Designing a minibinder against a nuclear transport factor 2 family protein

The target was a nuclear transport factor 2 family protein from Actinomycetota, possibly a single domain of it.

Target sequence: MTDKDSPDALREMIERYNDAWNRQDVDAIVSMHAPDFVFHNWTANERVEGDAVREHLDGIFRNTPSLHFTGRRLYARDGLVVSEWTARAERDGQLLEWDGVDVFPFEDGLIKRKDVYSSSHAPRTRDEEKSGPGRQ

Starting binder, a 76-residue helical miniprotein: DDDRFRRRALEIFKFAARLLFRADGGISDDDRRQLRRGLRFFRNQPDTDDPELERIKEQGTPLLEEVLERVERRDQ

Here is the predicted structure of the unmutated complex.
Amino acid sequence: MTDKDSPDALREMIERYNDAWNRQDVDAIVSMHAPDFVFHNWTANERVEGDAVREHLDGIFRNTPSLHFTGRRLYARDGLVVSEWTARAERDGQLLEWDGVDVFPFEDGLIKRKDVYSSSHAPRTRDEEKSGPGRQ
Amino acid sequence: DDDRFRRRALEIFKFAARLLFRADGGISDDDRRQLRRGLRFFRNQPDTDDPELERIKEQGTPLLEEVLERVERRDQ
Repeated sequence: MTDKDSPDALREMIERYNDAWNRQDVDAIVSMHAPDFVFHNWTANERVEGDAVREHLDGIFRNTPSLHFTGRRLYARDGLVVSEWTARAERDGQLLEWDGVDVFPFEDGLIKRKDVYSSSHAPRTRDEEKSGPGRQ
Repeated sequence: DDDRFRRRALEIFKFAARLLFRADGGISDDDRRQLRRGLRFFRNQPDTDDPELERIKEQGTPLLEEVLERVERRDQ
């Protein structure tokens, strides 16, 4: 008897969401977003919303097909989930690993926002902003 | 160096985010001091030519202030 807005339901939804990221299933990812969803990667200085979200996800997975997230801790309460993770990817023959945290406010059982903060990335040029560590 | 700044900033962000979920009420005086140290850390960073580092310095304050506001409401 789980309420869709309960902490357990929200935790389960973010676990599915993170699994969809690791399957690179853009349709599954977008299906969990609220209609006015905003993606904001603060470390990458990147904010995307509306119809651009799907294209952005397609780009991430096309440019970094090896991207994989391992969950570390997940906290859920009061319509909010915080997900701590470690990411791995291969870029230009180098294995990269970095940590991050996502903050997920919910609205009506759907993800309203994803705010991403991550620890470290290889230095980026302007040409490299489209694909790189920390673009979750 | 830049990598150390980024790692420290993330530790501060993770700490602040975890405090949003302390449903058992109140943060300790030590937690409040650590949040305020986080604010000072961002404010005291030297200026750089790297726009991303400058943005990280600016973005840390809103998260920490949000946490402090929520904790104060909860403690009422």

The site comprised target strand residues N45, Y75 to R77, L80, V82, E84, D99 to V101, V103, Y117 and S118, together with helical W42 to A44 and loop residues S119 to A122. All structures and binding changes came from a prediction model and its interface score, with nothing measured in the lab.

Each candidate was made from the best design so far, the reference, and compared with it. Mutations are always in the binder. The first reference was the starting design, which the model could not place reliably on the target.

The first candidate combined F21->E in helix 1 with Q59->Y in helix 3, neither of which had known partners. It came out behind in the prediction. Exchanging an aromatic ring for an acid and an amide for a ring left the placement uncertain.

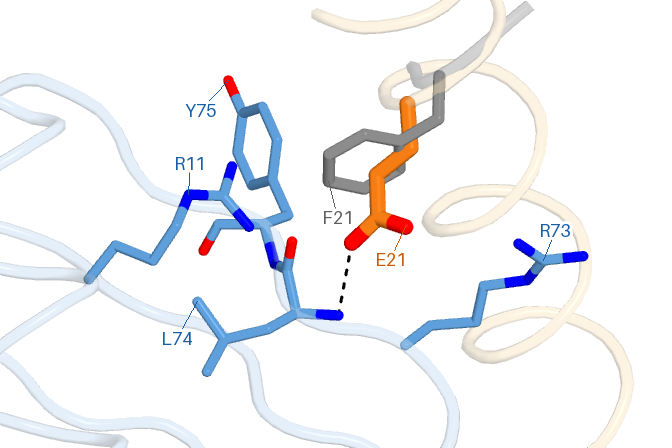
F21->E near target R11, R73, L74 and Y75, with the old binder laid onto the new pose (old side chain gray, new orange, target residues blue). Throughout, dashed lines are the polar contacts of just the one model drawn; the text goes by what most predictions agree on, which may be fewer bonds.

Next came F13->M and R18->Q, both in helix 1 of the unplaced binder. This candidate was expected to be a weaker binder. It gave up a ring and a positive charge, but without a settled pose neither loss could be blamed.

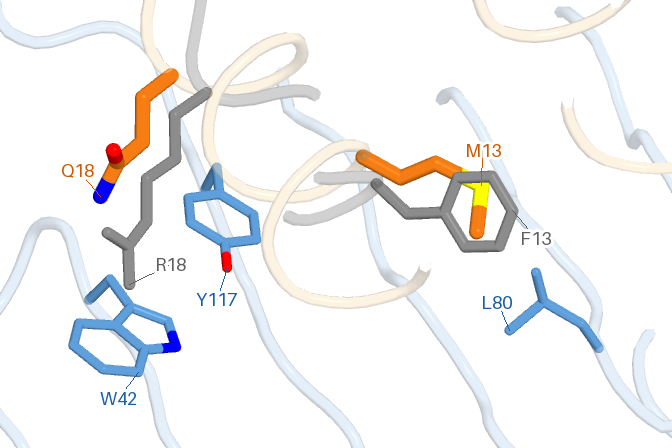
R18->Q and F13->M with target W42, L80 and Y117, the old binder overlaid on the new pose.

R18->K, made alone, kept the charge but replaced the guanidinium with an amine. It was inferior by the score, and there were no trustworthy contacts to explain why.

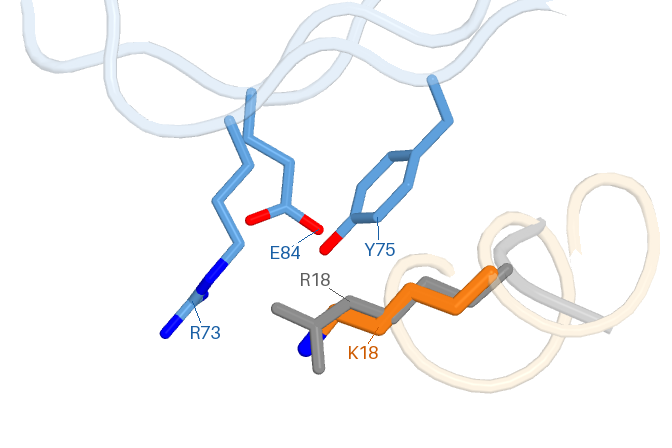
R18->K beside target R73, Y75 and E84.

K14->R in helix 1 was paired with E52->Q in helix 3, again at positions with no established contacts. The pair fell behind in the prediction, and the binding mode stayed unresolved.

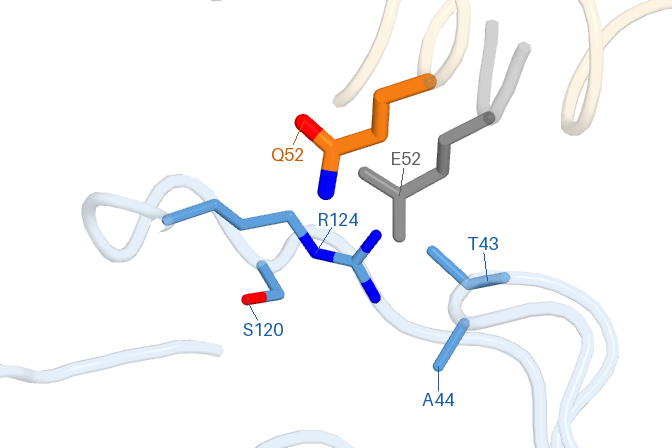
E52->Q with target T43, A44, S120 and R124.

A17->F added a large ring to helix 1, while I56->L reshaped a hydrophobic side chain in helix 3. The candidate was about level with the reference and was not kept. The extra nonpolar surface produced no definite placement.

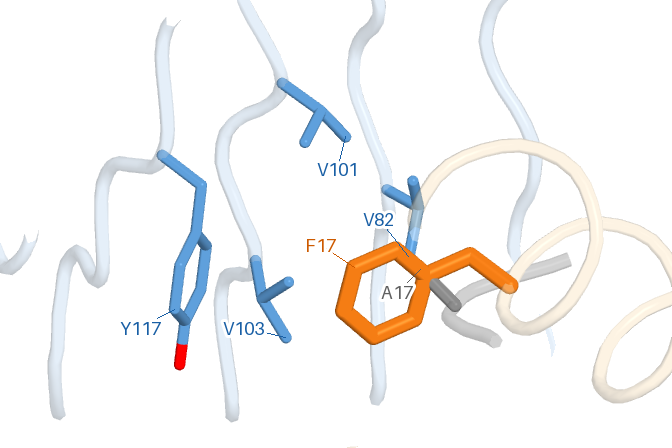
A17->F facing target V82, V101, V103 and Y117.

L10->M made a helix 1 side chain more flexible, and E52->L replaced an acid with a hydrocarbon. The result was expected to be a weaker binder, and its position on the target remained doubtful.

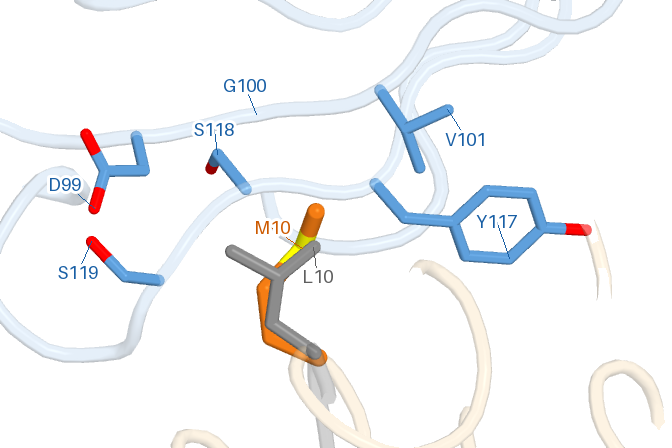
L10->M near target D99 to V101 and Y117 to S119.

R6->F in helix 1 and R55->Y in helix 3 turned two arginines with unknown partners into aromatics. This candidate was inferior by the score, with no dependable interface to interpret.

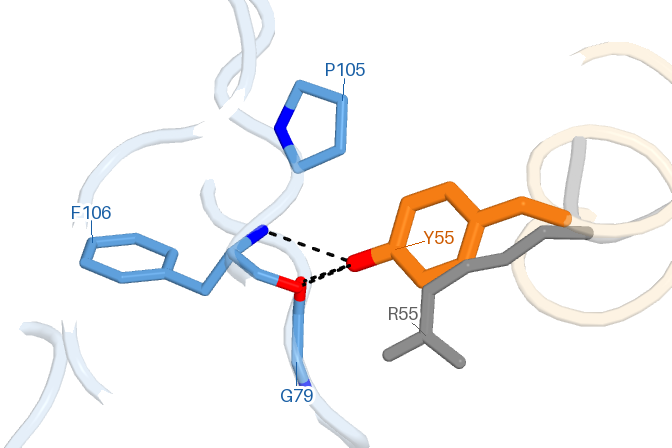
R55->Y near target G79, P105 and F106, with the old binder superimposed on the new pose.

R18->S substituted a small hydroxyl side chain for the long cation. It came out behind in the prediction, still without a clear pose. Since lysine had also trailed, the model seemed to prefer arginine for more than its charge.

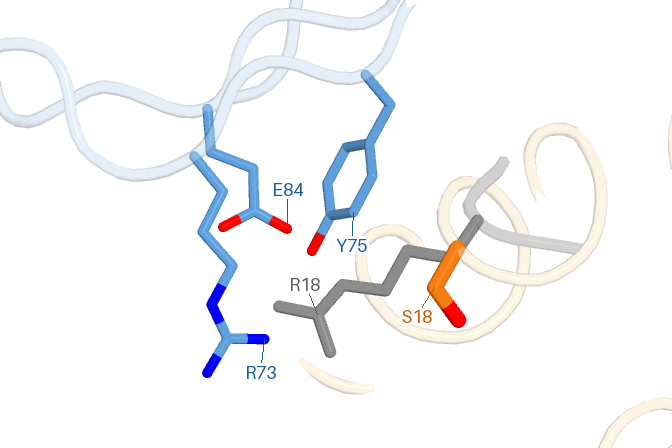
R18->S beside target R73, Y75 and E84.

F21->V and Q59->A shrank one side chain each in helices 1 and 3 of the starting design. The candidate was expected to be a far stronger binder and became the reference. The model now placed it confidently, with V21 against target Y75, R77, L80 and V82, and A59 against target W42 and Y117. Compact nonpolar groups plausibly let both helices settle close to the target, though the two mutations could not be credited separately.

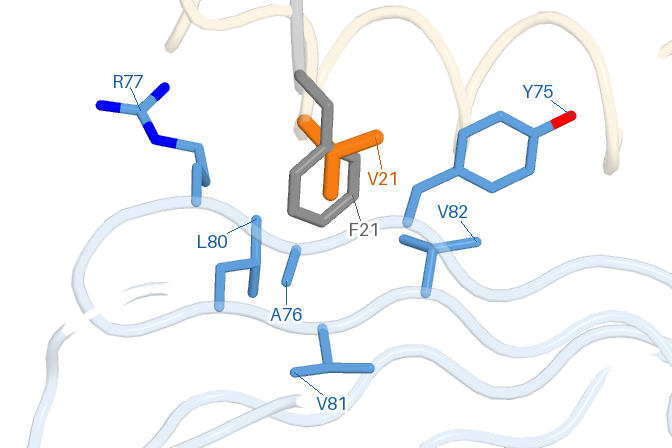
F21->V among target Y75 to R77 and L80 to V82.

R18->F was then combined with A59->M. R18 had lain against target Y75, hydrogen-bonded to it and formed a salt bridge with target E84, while A59 had touched W42 and Y117. The candidate came out far behind in the prediction. F18 contacted target R73, Y75, V82 and E84 but could make neither polar bond, and M59 kept alanine's partners. The binder shifted, and its F13 and I56 left target T43. Binder K14 gained a salt bridge to E84 and A23 a backbone hydrogen bond to R77, but these apparently did not offset the lost arginine, the added bulk at 59, or both.

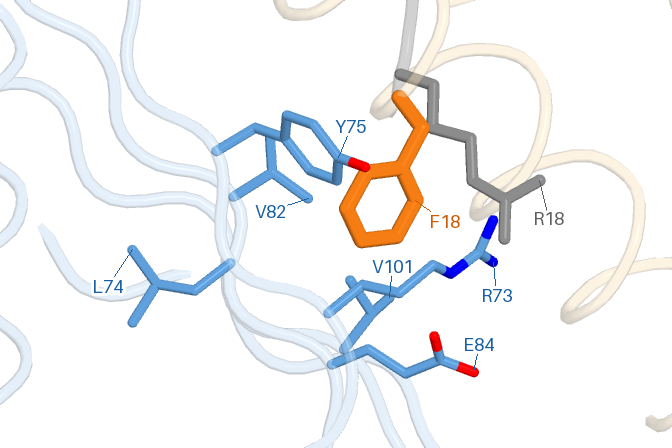
R18->F with target R73 to Y75, V82, E84 and V101.

L10->Y came with D47->Y. L10 had rested on target D99, G100, S118 and S119, whereas D47, in a loop, had no lasting contact. The pair was inferior by the score. Y10 no longer reached S118, Y47 found no steady partner, and binder V21 lost target R77. A ring may have been too bulky to lie flat over G100.

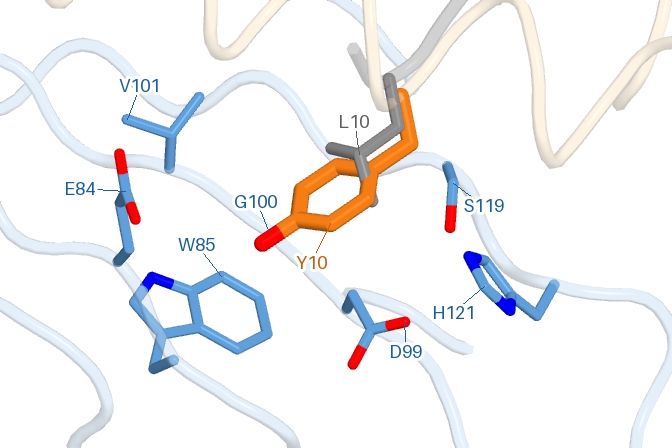
L10->Y near target E84, W85, D99 to V101, S119 and H121.

K14->H and V21->M altered residues that had touched target E84 and V101, and the Y75, R77, L80 and V82 patch, respectively. This candidate was expected to be a far weaker binder. The model could no longer place it with confidence. Methionine may have been too long for the space valine filled, or histidine may have lacked lysine's reach and charge near E84.

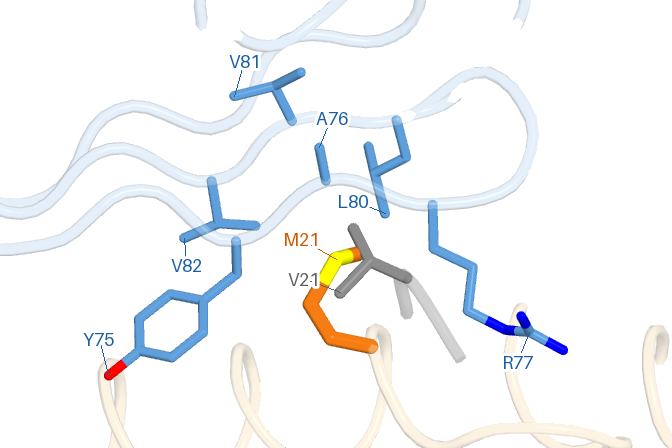
V21->M among target Y75 to R77 and L80 to V82.

R43->Q in helix 2 was tried with E52->Q. Binder R43 had no persistent target contact, and E52 had leaned on target H121. The candidate came out ahead in the prediction and became the reference. Q43 stayed off the interface, Q52 kept H121, and binder L20 gained target L80. The contacts offered little explanation. E52->Q had earlier trailed alongside K14->R, but in a binder with no settled pose.

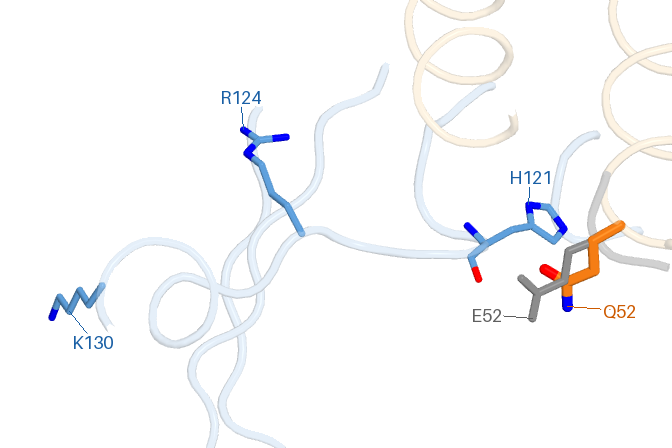
E52->Q with target H121, R124 and K130.

L10->M and Q52->Y changed the residues lying on target D99, G100 and S119, and on H121, respectively. They were inferior by the score. M10 traded S119 for V101 and S118. Y52 touched target T43 and H121 and hydrogen-bonded to the backbone of S118, S120 and H121. The richer contacts brought no predicted benefit and did not explain the decline.

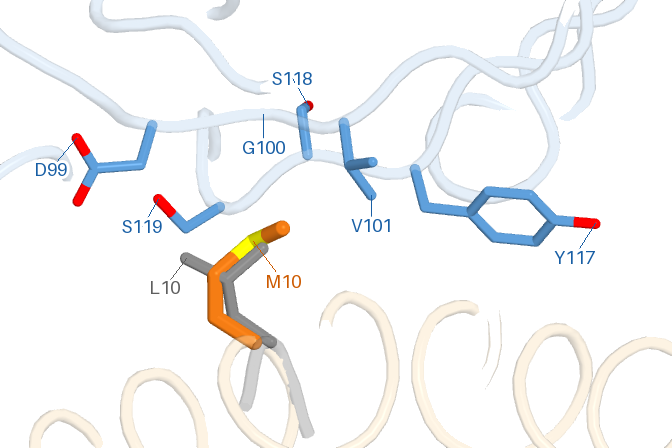
L10->M against target D99 to V101 and Y117 to S119.

L10->F was paired with L63->Y, whose leucine in helix 3 had sat against target Y117; L10 had the same partners as before. The candidate was expected to be a weaker binder. Both rings kept the old contacts, F10 added V101, and binder R22 gained a backbone hydrogen bond to target R77. However, binder L20, R55 and P62 lost target L80, N45 and W42, respectively, suggesting that the larger side chains eased the helices away elsewhere.

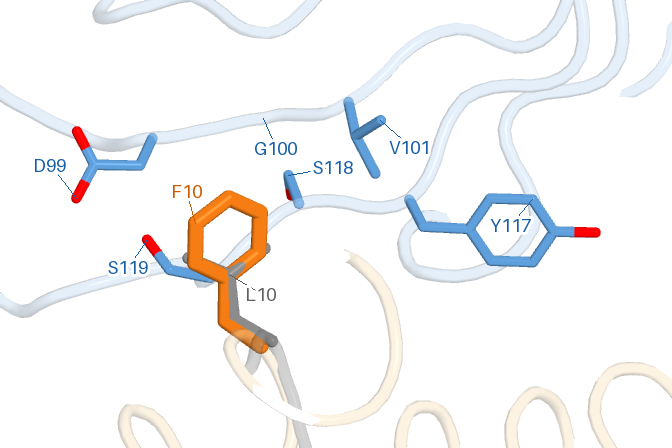
L10->F against target D99 to V101 and Y117 to S119.

R55->N, alone, shortened a helix 3 residue that had touched target N45. It was superior by the score and became the reference. N55 rested on target T43, and binder L20 moved from target L80 to V103. A short, neutral amide probably fitted beside the target's small helix more easily than a long cation did.

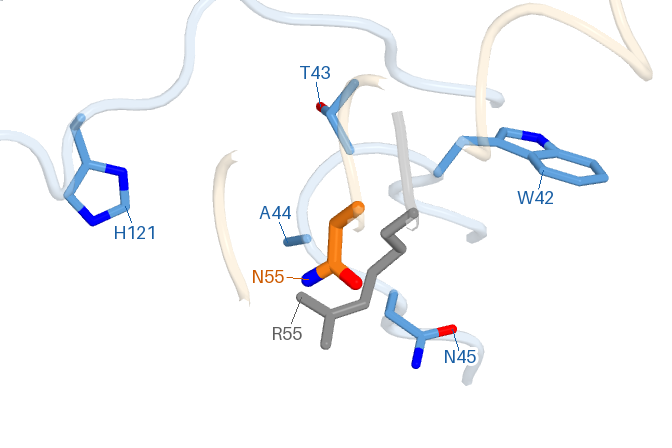
R55->N beside target W42 to N45 and H121.

L20->Y replaced a helix 1 leucine that had contacted target V103 and made a backbone hydrogen bond to R77. It came out behind in the prediction. Y20 reached both L80 and V103, but the hydrogen bond disappeared, perhaps because accommodating the ring displaced the backbone.

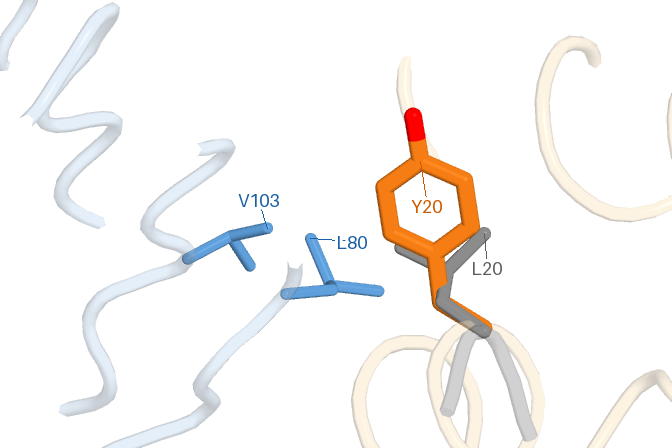
L20->Y with target L80 and V103.

L10->M and L20->Y were made together, replacing the leucines at target D99, G100 and S119 and at V103 and R77. The candidate was expected to be a weaker binder. M10 added V101 and S118, but Y20 again lacked the bond to R77, and binder K14 lost V101. Methionine's wider reach evidently did not rescue the tyrosine.

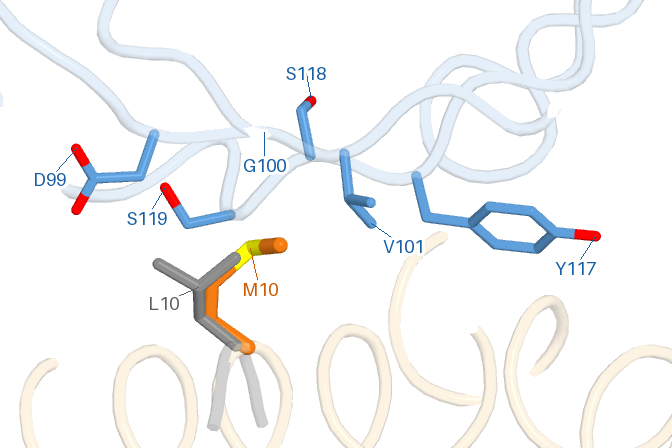
L10->M with target D99 to V101 and Y117 to S119.

The best design overall was the R55->N candidate, which also carried F21->V, Q59->A, R43->Q and E52->Q. It had a confidently predicted interface and was expected to be a far stronger binder than the start.

Final sequence: DDDRFRRRALEIFKFAARLLVRADGGISDDDRRQLRRGLRFFQNQPDTDDPQLENIKEAGTPLLEEVLERVERRDQ

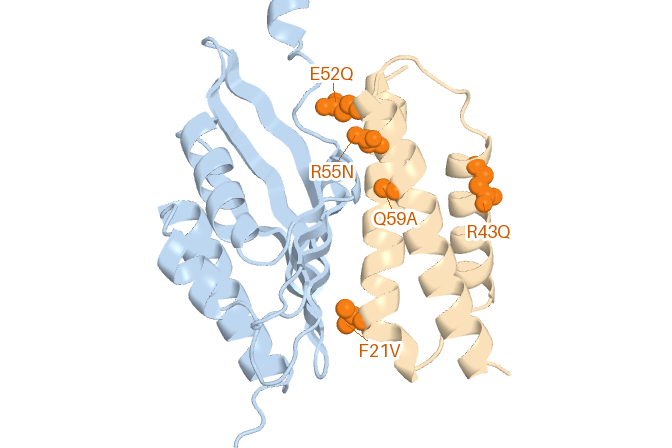
The final complex, with the target pale blue, the binder pale orange and side chains that differ from the start as orange spheres.

The predictions favored a closely fitted pair of helices. On helix 1, that meant a compact valine at 21 against target Y75, R77 and V82, and leucines at 10, over G100, and at 20, on V103 with its backbone bonded to R77. Binder F13 covered target T43 and Y117, K14 touched E84 and V101, and A17 met V82. Polar anchors came from binder R18 to Y75 and E84, D24 to R77, and R6 to the S119 backbone, although R6 and D24 were never varied in a placed binder.

On helix 3, the predictions favored alanine at 59 against target W42 and T43, asparagine at 55 on T43, and glutamine at 52, finally beside S120 and A122. Binder I56, P62 and L63 covered T43, W42 and Y117, respectively. The model disfavored replacing R18, and disfavored candidates with long or aromatic side chains at 10, 20, 21, 52, 59 or 63, even when they added contacts. Among those positions, only 20 was tested by a single mutation.